Designing a nanobody against an acidic patch on a Klebsiella regulator

Carboxylates are awkward things to bind. They are comfortable in water, and a protein that covers them has to replace the hydrogen bonds they give up. Our site, on a helix-turn-helix transcriptional regulator from Klebsiella, is rich in them, and many sit on loops.

The target sequence: MNIKPSGELGKKLKSIRVSEGISQSVLSDLTGISISTIKKYESGIIEPGGVTLRRFTTHQSFKKYTLWLMSDETSEAAGQVAPRLNFDEGDTNEH

The starting nanobody: DVQLVESGGGLVHPGGSLRLSCAASGRTNYIVFMGWFRQAPGKDREFVAAINSDNGRTYYADSVQGRFTISRDNDKNSVYLQMNSLKPEDTAVYYCAAKVGRNSVRLASNYLYWGRGTQVTVSS

The predicted pose of the binder on its target:
Amino acid sequence: MNIKPSGELGKKLKSIRVSEGISQSVLSDLTGISISTIKKYESGIIEPGGVTLRRFTTHQSFKKYTLWLMSDETSEAAGQVAPRLNFDEGDTNEH
Amino acid sequence: DVQLVESGGGLVHPGGSLRLSCAASGRTNYIVFMGWFRQAPGKDREFVAAINSDNGRTYYADSVQGRFTISRDNDKNSVYLQMNSLKPEDTAVYYCAAKVGRNSVRLASNYLYWGRGTQVTVSS
């Protein structure tokens, strides 16, 4: 099984945002987390706590990443995926 | 926060045409794409078409290319799907969908808002 690095949750949240192709401003509006706090998470200045993680794991746009966010695992059968590198909006190759 | 309402579905003979409409209301300023998916009985929901809200660029599934046209009204939150040369395999519930991210338009999981769907039936 994969090692789950301590203290990298902010980096994972950034990967989710980038994979969705949304700005920090849009993420702030979707989650209710201030832009200032999002910047601190993504730069590693602070670690996201349980309340922040719950906002992601219960949000319709982000709940598909829950297994990956918490355990570095995926499950096609459960619709649980890892974030992907940015793809062009017309990308046909991914699920 | 965003509501999508489809209309224009119905029963049509093979070779016929239908025009679907979708009206978006509410907090629509974050929508970057609107599109259409469809789901036939016993099958997964599949991508049909999408349009970029900013520049009007369109995308189509191979199975509908050349037969279907997605369009939108300027300065309105409505999109349309003109469906020509309809075939029995086009029979499905058609869903309007909207997304706020700029990742692929072809994956249903990338869409945040969904309508309730409108039935299209193509039958002799």

All structures and outcomes here are computational predictions, untested by experiment. Residues are numbered sequentially along each chain, with no antibody numbering scheme.

At the start, the binder's CDR1 meets the target's helical D29, while binder F33 and Y59 rest against E89 in the target's acidic loop. CDR3 runs past target E20 and G21, along that loop and over to Q60 and K64. Each mutant is built on the template, the best design so far, and compared with it.

1. S104T and V105A, in CDR3, are predicted to weaken binding. In the template, binder S104 hydrogen-bonds to the backbone of target D91, and binder V105 pairs backbones with target E89. The mutant adds a methyl at one position and trims the next, but the model cannot place it reliably, so the cause is unclear.

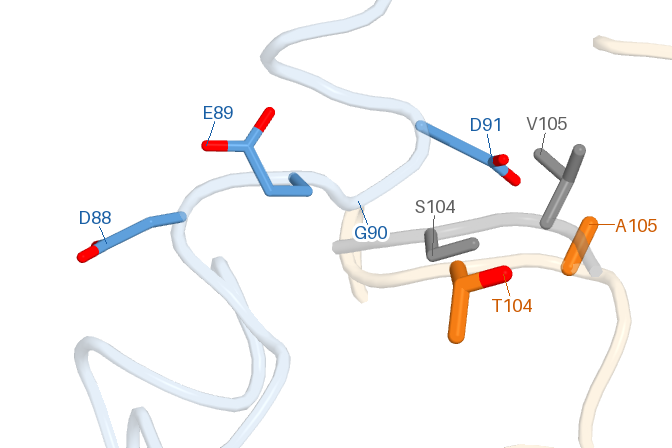
S104T and V105A near target D88, E89 and D91, with old side chains gray, new ones orange and target residues blue. Each close-up shows one of several predicted models, with close polar atoms joined by dashes; a bond that most other predictions lack is treated as absent in the text.

2. With N52R in CDR2 and S104T, computed binding goes down. Binder N52 only grazes target E89. Arginine could reach further into the acidic loop, but the mutant's pose is too uncertain to show whether it does.

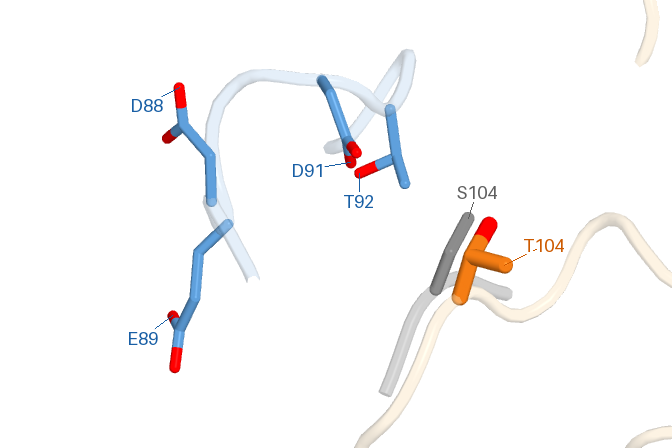
S104T beside target D88, E89, D91 and T92.

3. For S53W and S104T, the predicted effect is negative. Binder S53, in CDR2, has no lasting target contact, and the pose with tryptophan is unresolved. S104T is common to these setbacks, though it never appears alone and cannot take the blame.

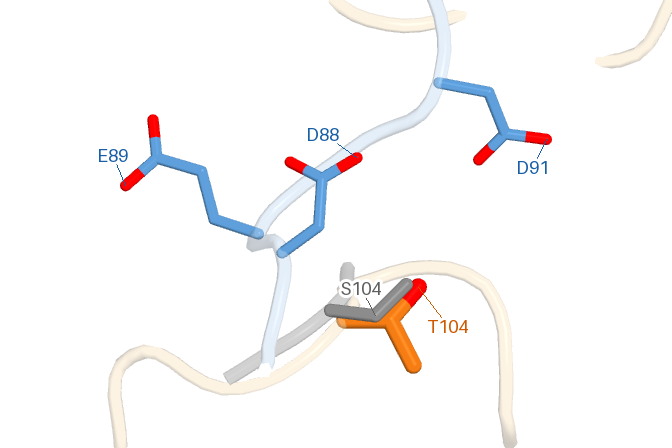
S104T with target D88, E89 and D91.

4. G101V and R102G, in CDR3, are predicted to be very harmful. Binder G101 skims target E20, G21 and I22, and binder R102 pairs backbones with E20 and G21. No trustworthy complex emerges. Moving the flexible glycine along by one may distort this pairing.

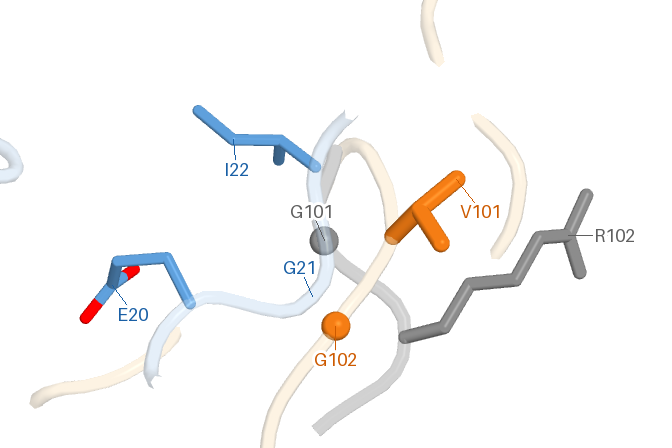
G101V and R102G laid onto the template's pose, near target E20, G21 and I22.

5. F33Y in CDR1 and N52R are predicted to strengthen binding. Both binder positions previously lay against target E89. Now the Y33 hydroxyl hydrogen-bonds to target D91, and R52 forms a salt bridge with it. The pose shifts, and binder Y59 also trades its hydrogen bond from E89 to D91. Surrounding a carboxylate with donors plausibly repays its lost water. This becomes the template.

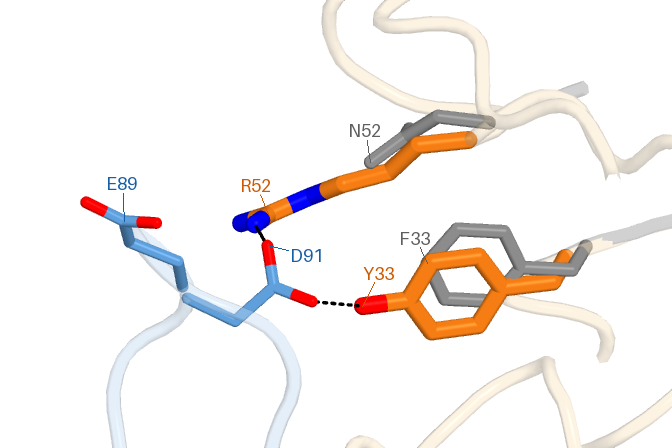
F33Y and N52R with target E89 and D91.

6. Computed binding falls sharply with R52V and S109E. Valine cannot keep binder R52's salt bridge to target D91. Binder S109, in CDR3, holds target K64 through its backbone, and although glutamate might seem to suit a lysine, the mutant finds no dependable pose.

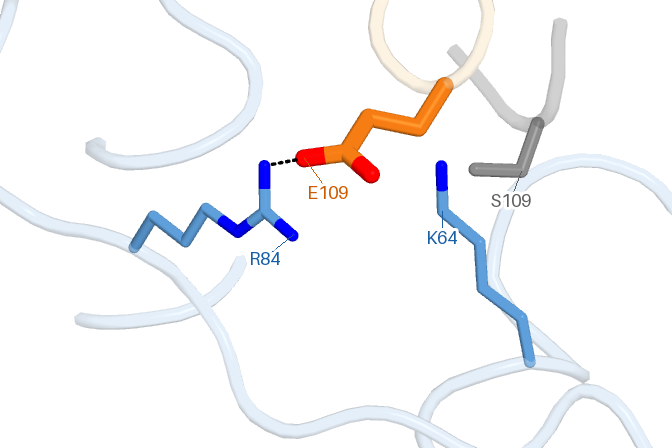
S109E near target K64 and R84.

7. V105N and N110Q have a negative predicted effect. The backbone of binder V105 bonds to target D88 in the template, while N105 makes no lasting contact. Binder Q110 keeps the bond to target K64 and adds one to Q60's backbone. But the pose shifts, breaking the bonds from binder Y59 to target D91 and binder R102 to target G21. Binder K99 gains a salt bridge to target E20 yet approaches the like-charged K64. The losses apparently outweigh the gains.

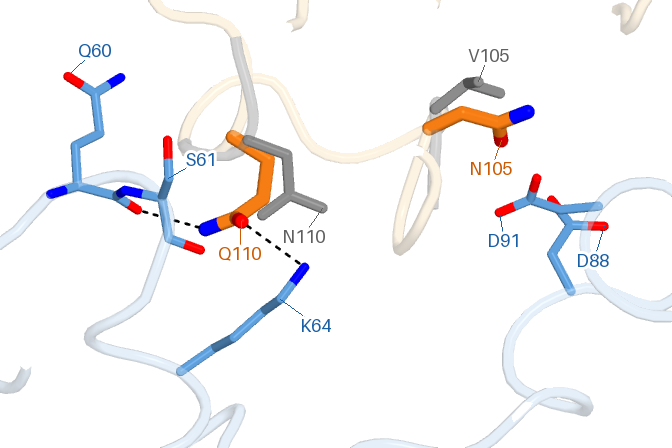
V105N and N110Q near target Q60, K64 and D88, with the old binder laid onto the new pose.

8. Y59P in CDR2 and V100I in CDR3 are predicted to weaken binding greatly. Proline removes the binder ring that lies against target D88 and the hydroxyl that bonds to D91, and may disturb its own strand. Binder V100 just brushes target I22 and L30. With the pose unsettled, isoleucine's part is unknown.

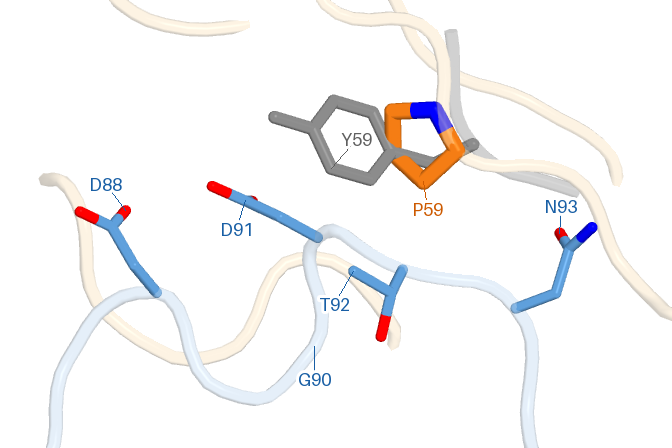
Y59P near target D88, G90 and D91.

9. With R52S and R102L, computed binding drops steeply. The binder's arginines form salt bridges in the template, R52 with target D91 and R102 with target E94. The mutant cannot be placed with confidence, plausibly because it sheds positive charge opposite an acidic surface.

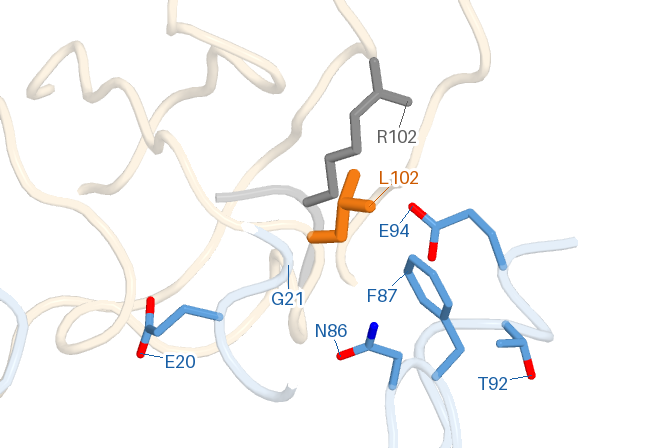
R102L near target E20, G21 and E94.

10. S104T and V105A, on the current template, are predicted to be helpful. Their own contacts are unchanged: binder T104 pairs backbones with target N86 and hydrogen-bonds to D88, and binder A105's backbone also bonds to D88. Nearby, binder Y33 gains a bond to target D88, and Y59 one to target E89's backbone. This pair was unfavorable in mutant 1, when CDR3 faced different loop residues, so its value seems to depend on the pose. It joins the template.

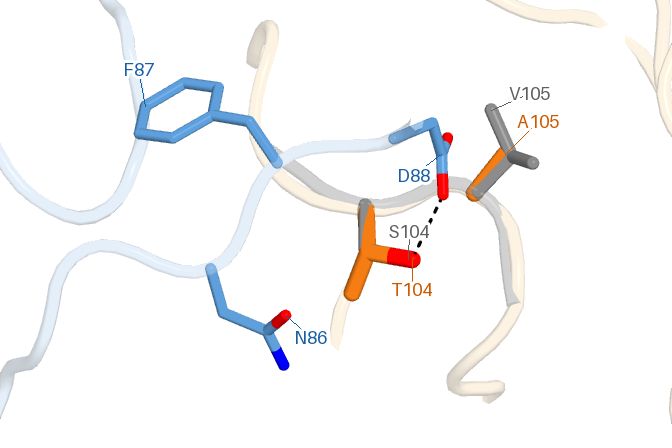
S104T and V105A with target N86, F87 and D88.

11. Y30W in CDR1 and G101S are predicted to be strongly harmful. Binder W30 still leans on target D29 but loses tyrosine's hydrogen bond. Binder S101 gains a bond to target E20, while the salt bridge from binder R106 to target D88 disappears. The new bond seems poor compensation for leaving those aspartates less satisfied.

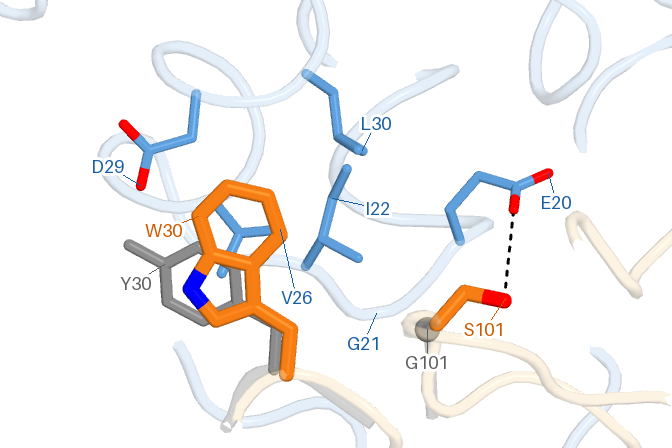
Y30W and G101S near target E20, G21 and D29.

12. Computed binding goes down with Y59K and T104I. Binder K59 exchanges tyrosine's bond to target E89's backbone for salt bridges with D88 and D91. Binder I104 touches target N86, F87 and D88 but loses threonine's hydrogen bonds, and binder Y33 lets go of D88. Added charge apparently cannot make up for that network.

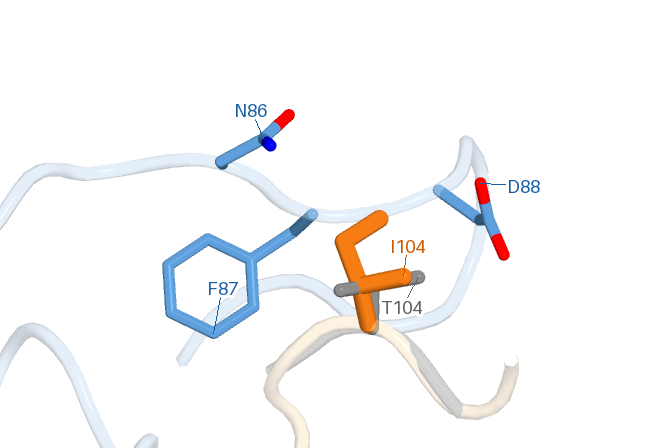
T104I against target N86, F87 and D88.

13. For Y59K and N103H, the predicted effect is strongly negative. Binder N103, in CDR3, pairs backbones with target E20 and nestles against E20 and F87. A histidine ring may fit poorly there, and binder Y59's ring is gone too, but no reliable structure separates these explanations.

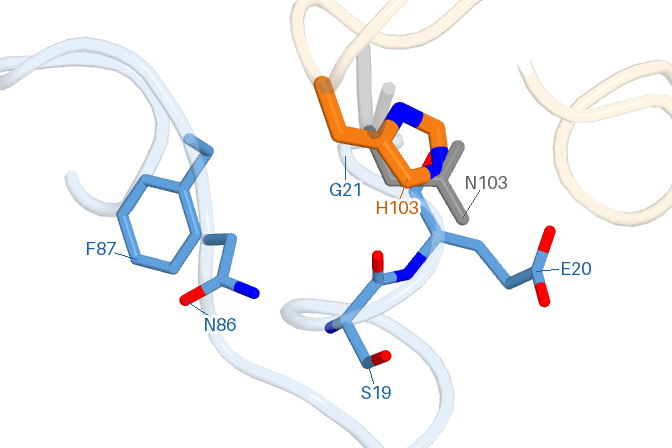
N103H near target E20, G21 and F87.

14. Y33T and R106Q are predicted to weaken binding severely. Threonine is probably too short to copy binder Y33's bonds to target D88 and D91, and glutamine lacks the charge for binder R106's salt bridge to D88. The model settles on no clear arrangement.

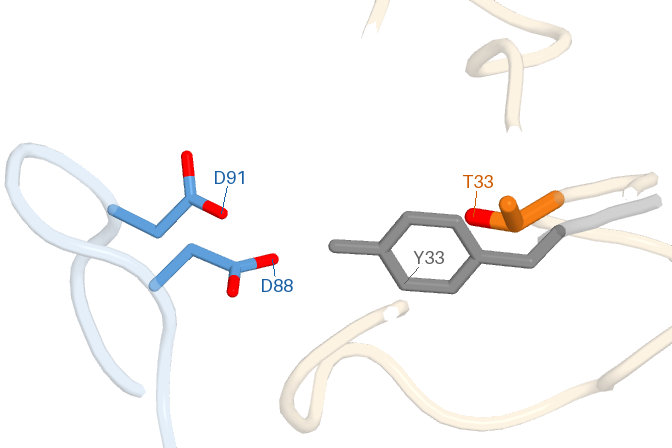
Y33T near target D88 and D91.

15. With Y30R and D54K, computed binding goes up. Binder R30 upgrades tyrosine's hydrogen bond with target D29 to a salt bridge, and binder R102 gains a bond to target T92's backbone. Binder position 54, in CDR2, has no persistent contact before or after, though reversing its charge may help at a distance. The credit cannot be divided, and both enter the template.

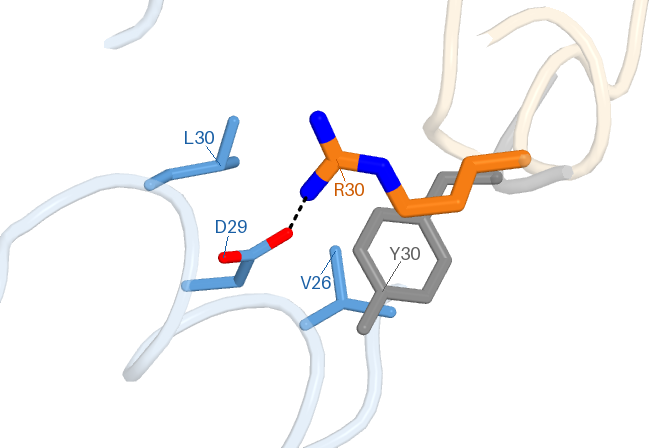
Y30R with target V26, D29 and L30.

16. R102K and N103L have a large negative predicted effect. Binder R102 and N103 pair backbones with the target around E20 and G21, with further bonds from R102 to target T92 and N103 to E20. Lysine keeps the charge but offers fewer donors, and leucine's side chain has none. This may matter, though the mutant's placement is too doubtful to tell.

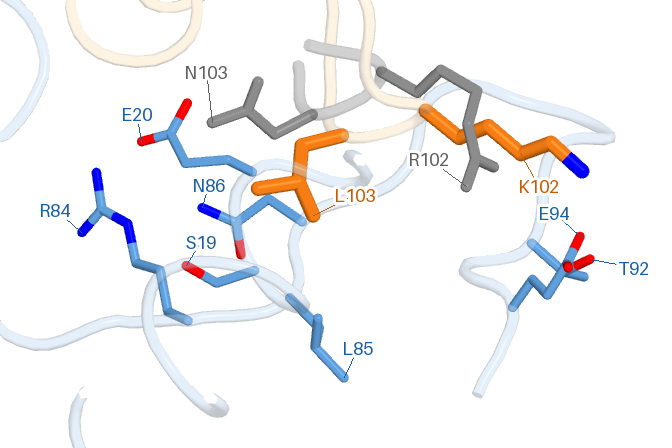
R102K and N103L near target E20, N86 and T92.

17. R52K and R106W are predicted to be very harmful. Binder K52 forms its salt bridge with target E89 instead of D91. Binder W106 gives up the bridge to target D88 and hardly reaches D91. Binder Y33 also loses its bond to D91, so both aspartates are left with less support, a likely reason for the drop.

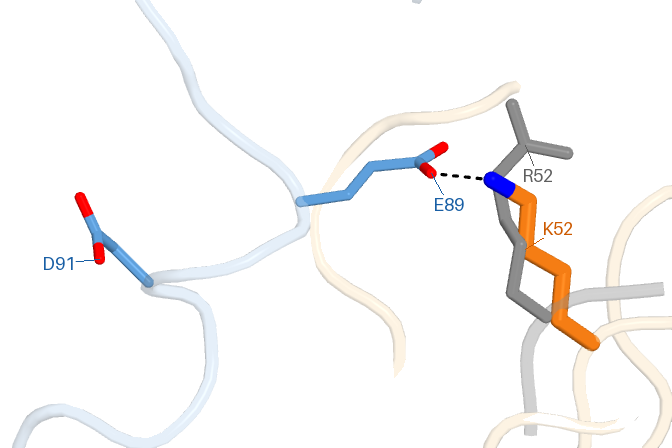
R52K with target E89 and D91.

The best design is mutant 15, carrying Y30R, F33Y, N52R, D54K, S104T and V105A. It is predicted to bind far better than the starting nanobody, with a confidently modelled interface.

Its sequence: DVQLVESGGGLVHPGGSLRLSCAASGRTNRIVYMGWFRQAPGKDREFVAAIRSKNGRTYYADSVQGRFTISRDNDKNSVYLQMNSLKPEDTAVYYCAAKVGRNTARLASNYLYWGRGTQVTVSS

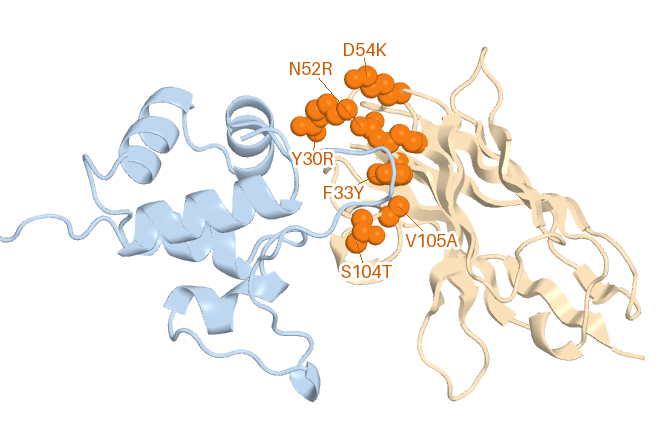
The final complex, with the target pale blue, the binder pale orange and side chains that differ from the start as orange spheres.

What does this target want? The predictions favor positive charges and hydrogen-bond donors aimed at particular carboxylates. On the binder, that means arginines at 27 and 30 for target D29, at 52 for D91, at 57 for E89 and at 106 for D88. Binder tyrosines suit 33, donating to target D91, and 59, lying against D88 and bonding to E89's backbone.

They also favor a CDR3 that keeps its hydrogen bonds: binder R102 and N103 along target E20 and G21, and a small hydroxyl-bearing residue at 104, followed by alanine, along target N86 and D88. Binder S109 and N110 hold target K64, while binder V100 and L112 rest against target L30 and Q60.

Since changes came in pairs, the cautions are inferences. The predictions argue against replacing these donors with hydrophobic side chains, adding bulk at binder G101, or assuming that lysine can stand in for arginine or tyrosine. A new contact appears to pay only when the network around the target's D88 and D91 survives.